Client: A tyrosine on one of my target's helices lies at the heart of the site I want to bind. The target is a GNAT family N-acetyltransferase from the Terrabacteria group, and I have a 68-residue minibinder.

The target sequence is: MTGEGVVRADEVPEPVERSAARMRDQWPGFVLRGEVPARYRERAVRYFGEFALVVVDGGEAVADGRGVPLRWDGRPERLPAGYDGALAASVEGRERGEKADTLCVMSATVRGDRAGRGLAGVLLTALRERAAAAGLARVIVPVRPPTKAYSPRTDMAEFAERRRPDGLHPDPWIRTHQRLGAVVLGPALRSMVVTADVEHWERWTGMTFPVSGEYEVPGALDPVMIDRERDLGRYAETNVWMRHS

The starting binder is: MVKRFIYGDYLVEVREYPNEDKVDYYVYVYARIGEDEFEPVVHLARAESLDEDEVNSALLKVIEEHES

A model of the two together, with the target as the first chain:
């Protein structure tokens, strides 16, 4: 299907593709600067176009999402190491000829002026339908809950278990997944790992790090660890594994 | 130094972050969900200073996005 509705990202007309590129990215700029995305992201884009979808409305992209296929037997202790682990496993599995049985949703973005209109549900439902059509029995997501950034030092295992009186999570992105039938499986430790020298960290964050220690950075889900003696900063973000099917 | 206050149905926290020759300020906003209970909203806004006008401008942007 081309034009309107949900289509593959590689099948949209150029004007629609340009509108998708203008979507606001709500992740801090540094979270994708790690070694694993640098090694695998381009290949994942090349290999897995069937799981890269765009929602088109009125000739414009209003949401997009991307997943990667991988092998996972459904046992929580065998989940990949979050985002980075899923990315690596999908690319290496494909190159080894492994048969995938699980789709891991890597990103889901709704245009900011269209938030609150059920587009996340449209997108995630379409990704689940694509997974089923490709014979993938399971759908998992290493959810990055944006409100965790309010308490970056809080343990993610504790954060992920919080509930409102209605039984849903206080974080609206986790709640969006819950309303679509997903359940929390537990923390995804070291889901996105970024290591670089202090100068890069100061440039990326706009902050100064004059002494070694843990620093809270706006938008980060965990502190950044700075070691001035080794001229090194390390960020190891924990996410929340959720399962749709 | 942090600044903390109530604005209608919102709890507001201004946090400071070091930036070489200056300090950056971010406005963290929590929406009321009970008599003494608040939960974070997703939007953060930057303020150039602790001036009341700067903080209020940032706060109102967050509230507008949250309520729209």

Consultant: That is the target's Tyr150. The binder's Tyr28, Tyr30, Pro40 and Leu44 gather around it, and Arg15 hydrogen-bonds to its backbone. Another stretch of the binder, from Tyr17 to Glu20, meets the target's loops around Met207. Every structure and binding verdict here comes from computation, not measurement.

Client: What would you expect with serine in place of Tyr28 and methionine in place of Glu39 in the binder?

Consultant: Expect weaker binding, likely. Tyr28, on strand 3, rests against the target's Tyr150, while Glu39, on strand 4, only grazes the target's Arg164 and Pro170. This design cannot be placed reliably on the target. Losing the aromatic ring is a plausible cause, but the two mutations are not separated here.

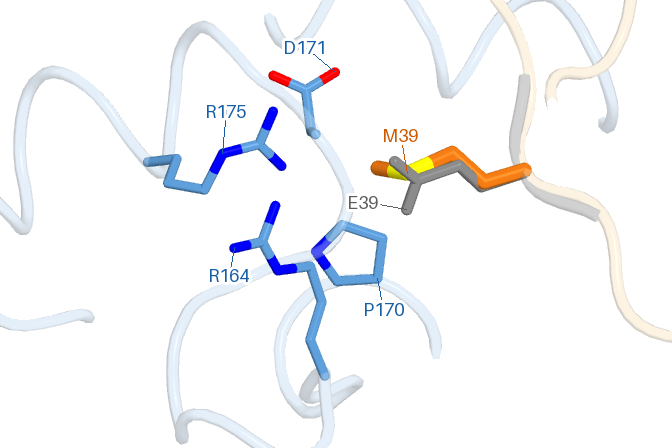
Methionine (orange) in place of Glu39 (gray), laid onto the earlier pose, with target residues Arg164, Pro170, Asp171 and Arg175 in blue. Each close-up shows one of several predicted models, with close polar atoms joined by dashes; the text counts only contacts that most of the models share.

Client: Does leucine in place of Tyr28 make this binder stickier?

Consultant: No, it is predicted to be less sticky. The original ring lies against the target's Tyr150, whereas leucine yields no dependable pose. Leucine is hydrophobic but has no flat face or hydroxyl, which suggests that greasiness alone is insufficient here.

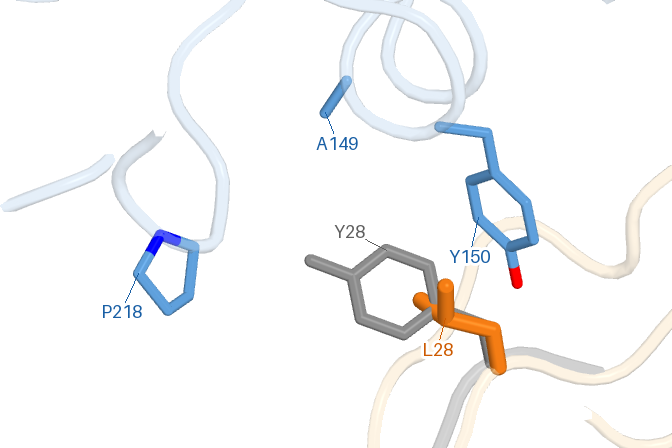
Leucine in place of Tyr28, laid onto the earlier pose near target residues Ala149, Tyr150 and Pro218.

Client: Does methionine in place of Pro40 undermine what the best design so far does well?

Consultant: Yes, the prediction is that it does. Pro40, on strand 4, fits against the target's Thr147 and Tyr150, and with methionine the binder's position becomes uncertain. A compact, rigid ring may suit that helical surface better than a long, flexible chain.

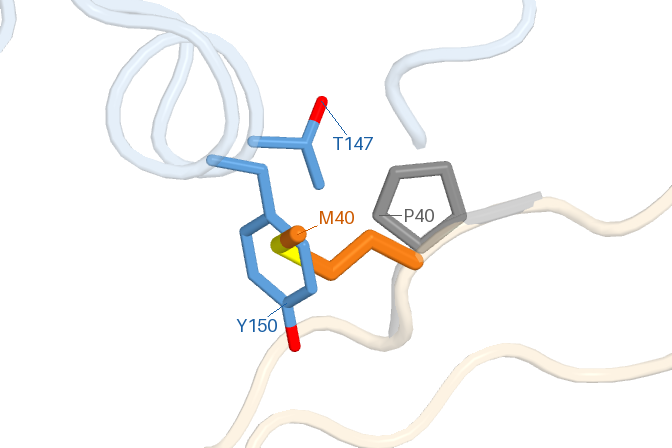
Methionine in place of Pro40, laid onto the earlier pose beside target residues Thr147 and Tyr150.

Client: Should the design with isoleucine in place of Val41 bind worse than the best so far?

Consultant: No, it is expected to bind about the same. This loop valine hydrogen-bonds to the target's Tyr150 through its backbone, while isoleucine only brushes that residue. The similar branched side chain seems to offer no net gain, so the starting design stays.

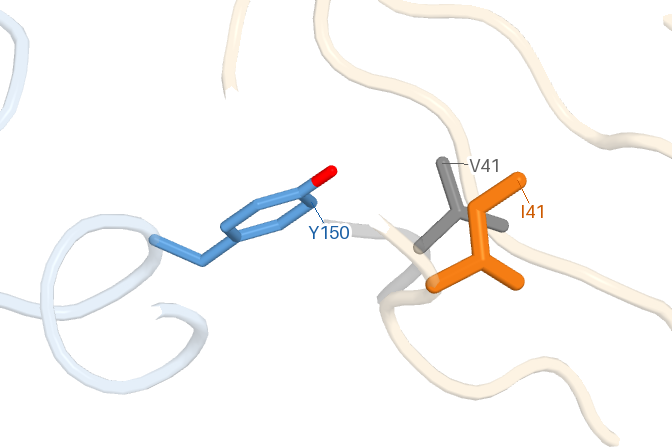
Isoleucine in place of Val41, beside the target's Tyr150.

Client: Would ordering histidine in place of Glu20 give me a better binder than I have now?

Consultant: Yes, a better binder by prediction. Glu20, in a loop, lies against the target's Thr208 and makes a backbone hydrogen bond to it. Histidine keeps only the bond, so the contacts do not explain the gain, though shedding a negative charge might help. His20 is carried forward.

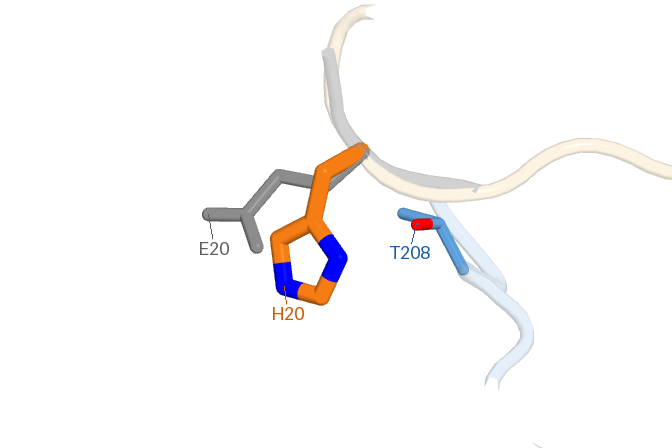
Histidine in place of Glu20, beside the target's Thr208.

Client: What would you expect with methionine in place of Val42?

Consultant: Expect stronger binding, probably. Both side chains reach from a binder loop to the target's Pro146 and Pro172, but the longer methionine may fill that nonpolar patch more fully. The binder's Asn19 also settles against the target's Gly206, and Glu39 against Pro170, although Glu39 loses a salt bridge to the target's Arg175. Met42 joins the best design so far.

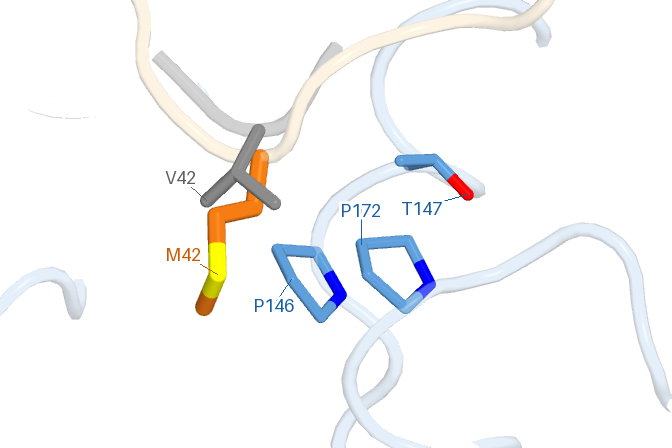
Methionine in place of Val42, with target residues Pro146, Thr147 and Pro172.

Client: Do arginine in place of Tyr17 and phenylalanine in place of Tyr30 make it stickier?

Consultant: No, far less sticky in the prediction. Tyr17, on strand 2, covers the target's Met207 and Pro218, and Tyr30, on strand 3, meets Tyr150. No trustworthy arrangement emerges after the mutations. A charge on a nonpolar patch looks more disruptive than a missing hydroxyl, but neither mutation is tested alone.

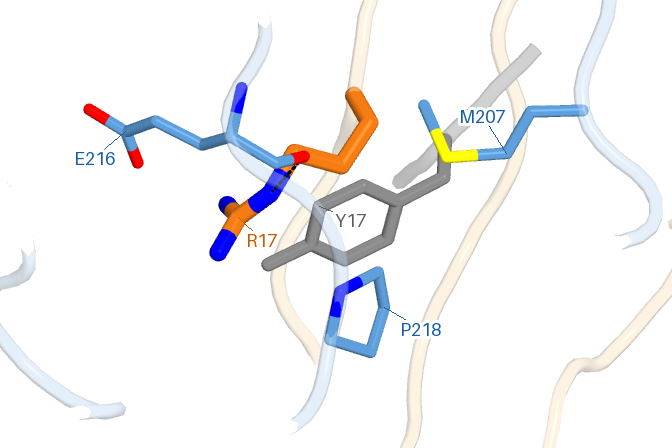
Arginine in place of Tyr17, with target residues Met207, Glu216 and Pro218.

Client: Does glutamate in place of Met42 undermine the best design so far?

Consultant: Yes, it severely undermines the predicted binding. Glutamate still sits against the target's Pro146 and Pro172, but proline rings offer a carboxylate nothing to replace the water it gives up, which probably explains the cost. The binder's Glu39 also loses a salt bridge with the target's Arg164.

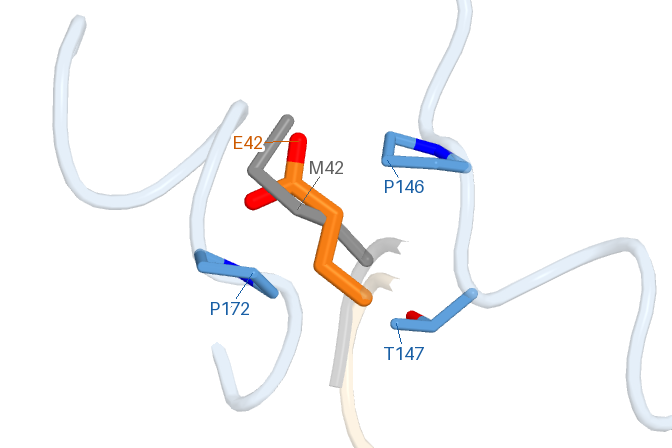
Glutamate in place of Met42, with target residues Pro146, Thr147 and Pro172.

Client: We are deciding what to keep, so should the design with arginine in place of Tyr30 bind worse?

Consultant: Yes, it is predicted to bind worse than the best design so far. Arginine still leans on the target's Tyr150, and the binder's Glu39 even gains a salt bridge to the target's Arg175. I infer that an aromatic ring partners Tyr150 better than a flexible, charged chain does.

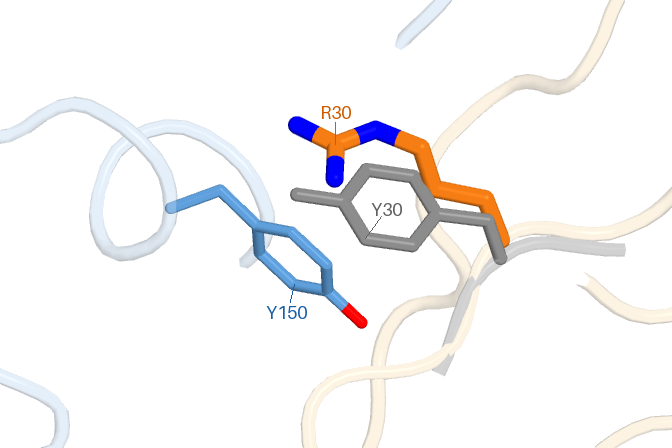
Arginine in place of Tyr30, beside the target's Tyr150.

Client: Would ordering glutamine in place of Tyr17 and serine in place of Val41 give me a better binder?

Consultant: No, a far worse one is predicted, with no clear binding position. Tyr17 supplies a broad surface for the target's Met207 and Pro218, while Val41 bonds to the target's Tyr150 through its backbone. Both designs lacking Tyr17 fare very badly, which points to that ring, although each carries a second mutation that could share the blame.

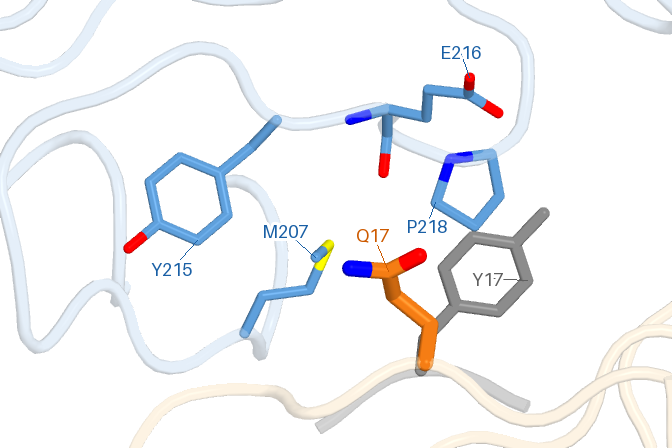
Glutamine in place of Tyr17, laid onto the earlier pose near target residues Met207, Tyr215, Glu216 and Pro218.

Client: What would you expect with phenylalanine in place of Arg15?

Consultant: Expect much weaker binding, likely. From strand 2, Arg15 donates a hydrogen bond to the backbone of the target's Tyr150. A phenylalanine side chain cannot do that, and the modelled complex becomes unreliable. That polar link may help hold the binder's sheet in position.

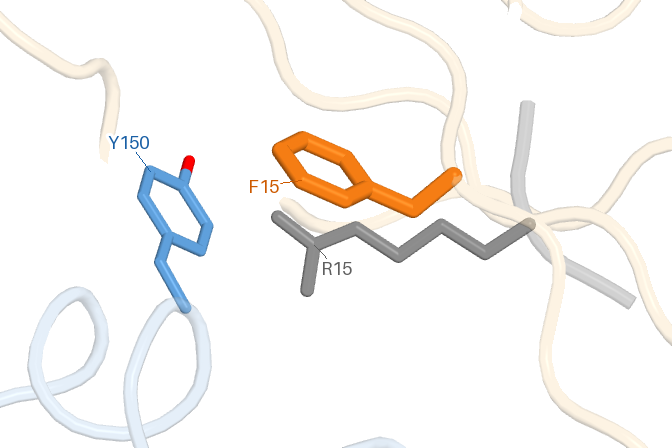
Phenylalanine in place of Arg15, beside the target's Tyr150.

Client: Does glycine in place of His20 make the binder stickier?

Consultant: No, less sticky as modelled. The backbone hydrogen bond from His20 to the target's Thr208 gives way to a faint touch, and the binder's Pro18 loses its own backbone bond to Thr208. Other contacts shift, including a new hydrogen bond from the binder's Asn19 to Thr208, without making up the difference. Glycine's flexibility may let the loop slip.

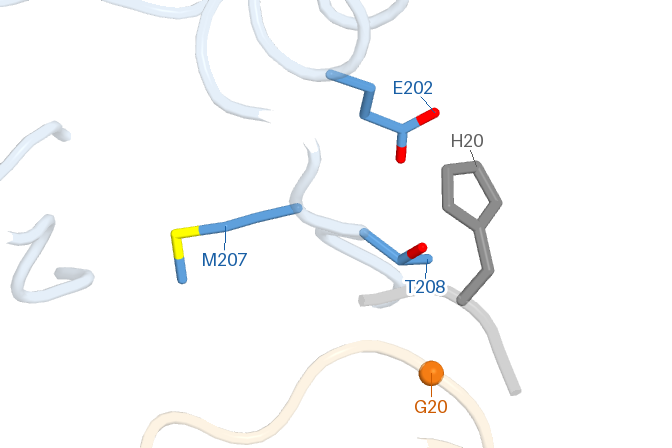
Glycine in place of His20, with target residues Glu202, Met207 and Thr208.

Client: Do isoleucine in place of Asp24 and leucine in place of Glu65 undermine the best design so far?

Consultant: No, they are predicted to build on it. Asp24, on strand 3, hardly reaches the target's Gly206, whereas isoleucine nestles against Gly206 and Met207. On the binder's helix, Glu65 has no lasting contact, and leucine just skims the target's Gly112. The binder's His20 gains packing against Thr208, while Asn19 loses its packing against Gly206. Added nonpolar contact probably helps, but the credit belongs to the pair, and both are carried forward.

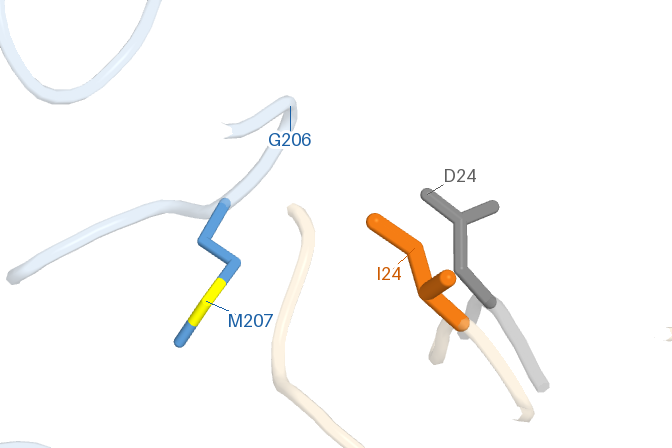
Isoleucine in place of Asp24, with target residues Gly206 and Met207.

Client: Should the design with tryptophan in place of Tyr28 bind worse than that one?

Consultant: Yes, worse by prediction. The larger ring reaches the target's Ala149 and Pro218 as well as Tyr150. However, the binder's Arg15 loses its hydrogen bond to Tyr150, Leu44 comes away from that same residue, and Pro18 leaves the target's Met207. The extra bulk seems to gain local contact at the expense of the wider fit.

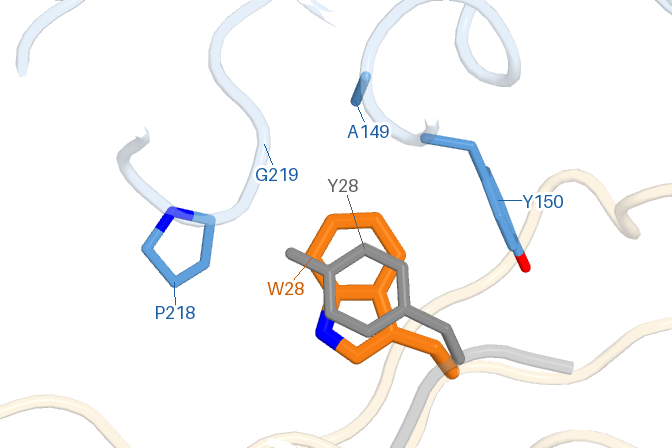
Tryptophan in place of Tyr28, with target residues Ala149, Tyr150, Pro218 and Gly219.

Client: Would ordering proline in place of Val23 give me a better binder?

Consultant: Yes, a better binder is predicted. Neither residue at this loop position keeps in contact with the target, and the binder's His20 loses its backbone bond to the target's Thr208, so the contacts do not account for it. Proline may stiffen the loop leading into strand 3. Pro23 is carried forward.

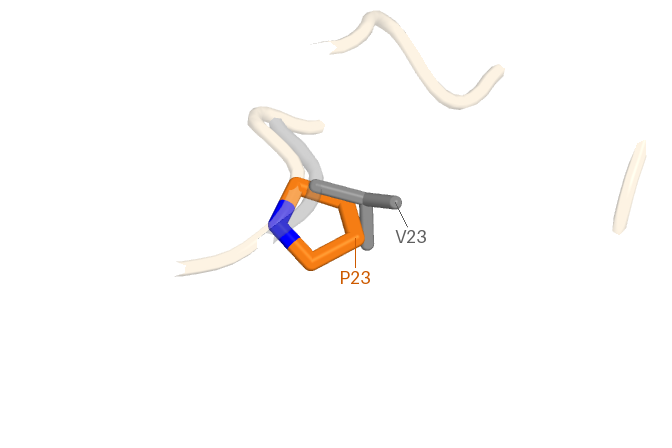
Proline in place of Val23, with no target residue close enough to be drawn.

Client: What would you expect with histidine in place of Glu39?

Consultant: Expect roughly unchanged binding. In the best design so far, Glu39 lies against the target's Arg164 and Pro170 and forms a salt bridge with Arg164. Histidine keeps only the Pro170 contact, suggesting that the bridge adds little overall. Glu39 stays.

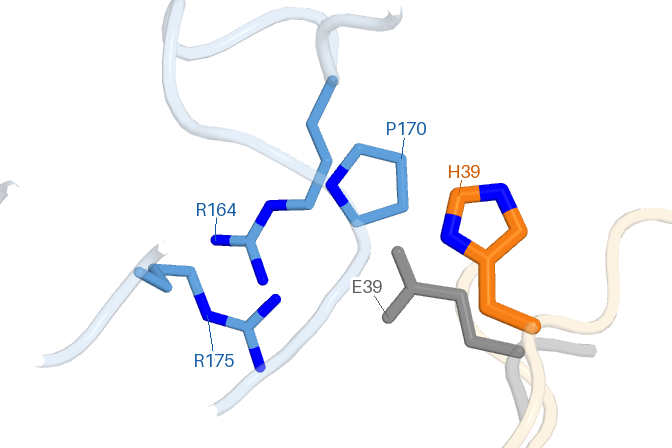
Histidine in place of Glu39, with target residues Arg164, Pro170 and Arg175.

Client: Does methionine in place of Tyr28 make the binder stickier?

Consultant: No, it is computed to be far less sticky. Methionine still meets the target's Tyr150, and the binder's Tyr17 adds contact with the target's Glu216, so the contacts alone do not explain the drop. Taken with the other replacements here, it suggests that tyrosine's particular size and shape matter.

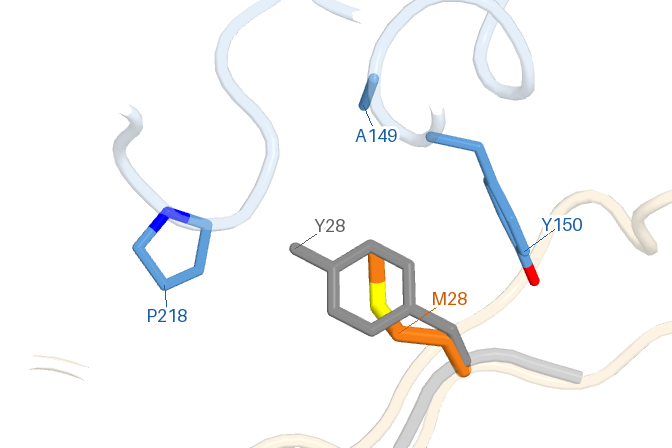
Methionine in place of Tyr28, with target residues Ala149, Tyr150 and Pro218.

Client: Which design comes out best overall?

Consultant: The one with histidine in place of Glu20, proline in place of Val23, isoleucine in place of Asp24, methionine in place of Val42 and leucine in place of Glu65. It is predicted to bind far better than the start, and its interface is modelled with confidence.

Its sequence is: MVKRFIYGDYLVEVREYPNHDKPIYYVYVYARIGEDEFEPVMHLARAESLDEDEVNSALLKVIELHES

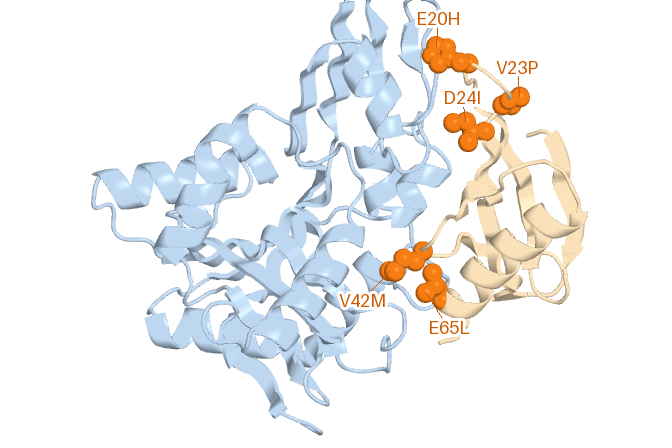
The whole final complex, with the target in pale blue, the binder in pale orange and the side chains that differ from the start as orange spheres.

Client: So what does this target want from a binder?

Consultant: The predictions favor surrounding the target's Tyr150 with rings, namely the binder's Tyr28, Tyr30 and Pro40, while Arg15 hydrogen-bonds to its backbone. They favor methionine at binder position 42, which in the final design touches the target's Pro146, Pro172 and Trp173. Around the target's Met207 they favor broad or nonpolar side chains such as Tyr17 and Ile24, though that evidence comes from paired mutations. In the binder loop between those two, His20 and Pro23 are preferred, perhaps for the shape they give it.

Binder positions 39 and 41 have some latitude, accepting histidine and isoleucine respectively. The predictions argue against a negative charge at 42, arginine at 30, glycine at 20, phenylalanine at 15, methionine at 40, and swapping Tyr28 for either a nonaromatic side chain or a bulkier ring.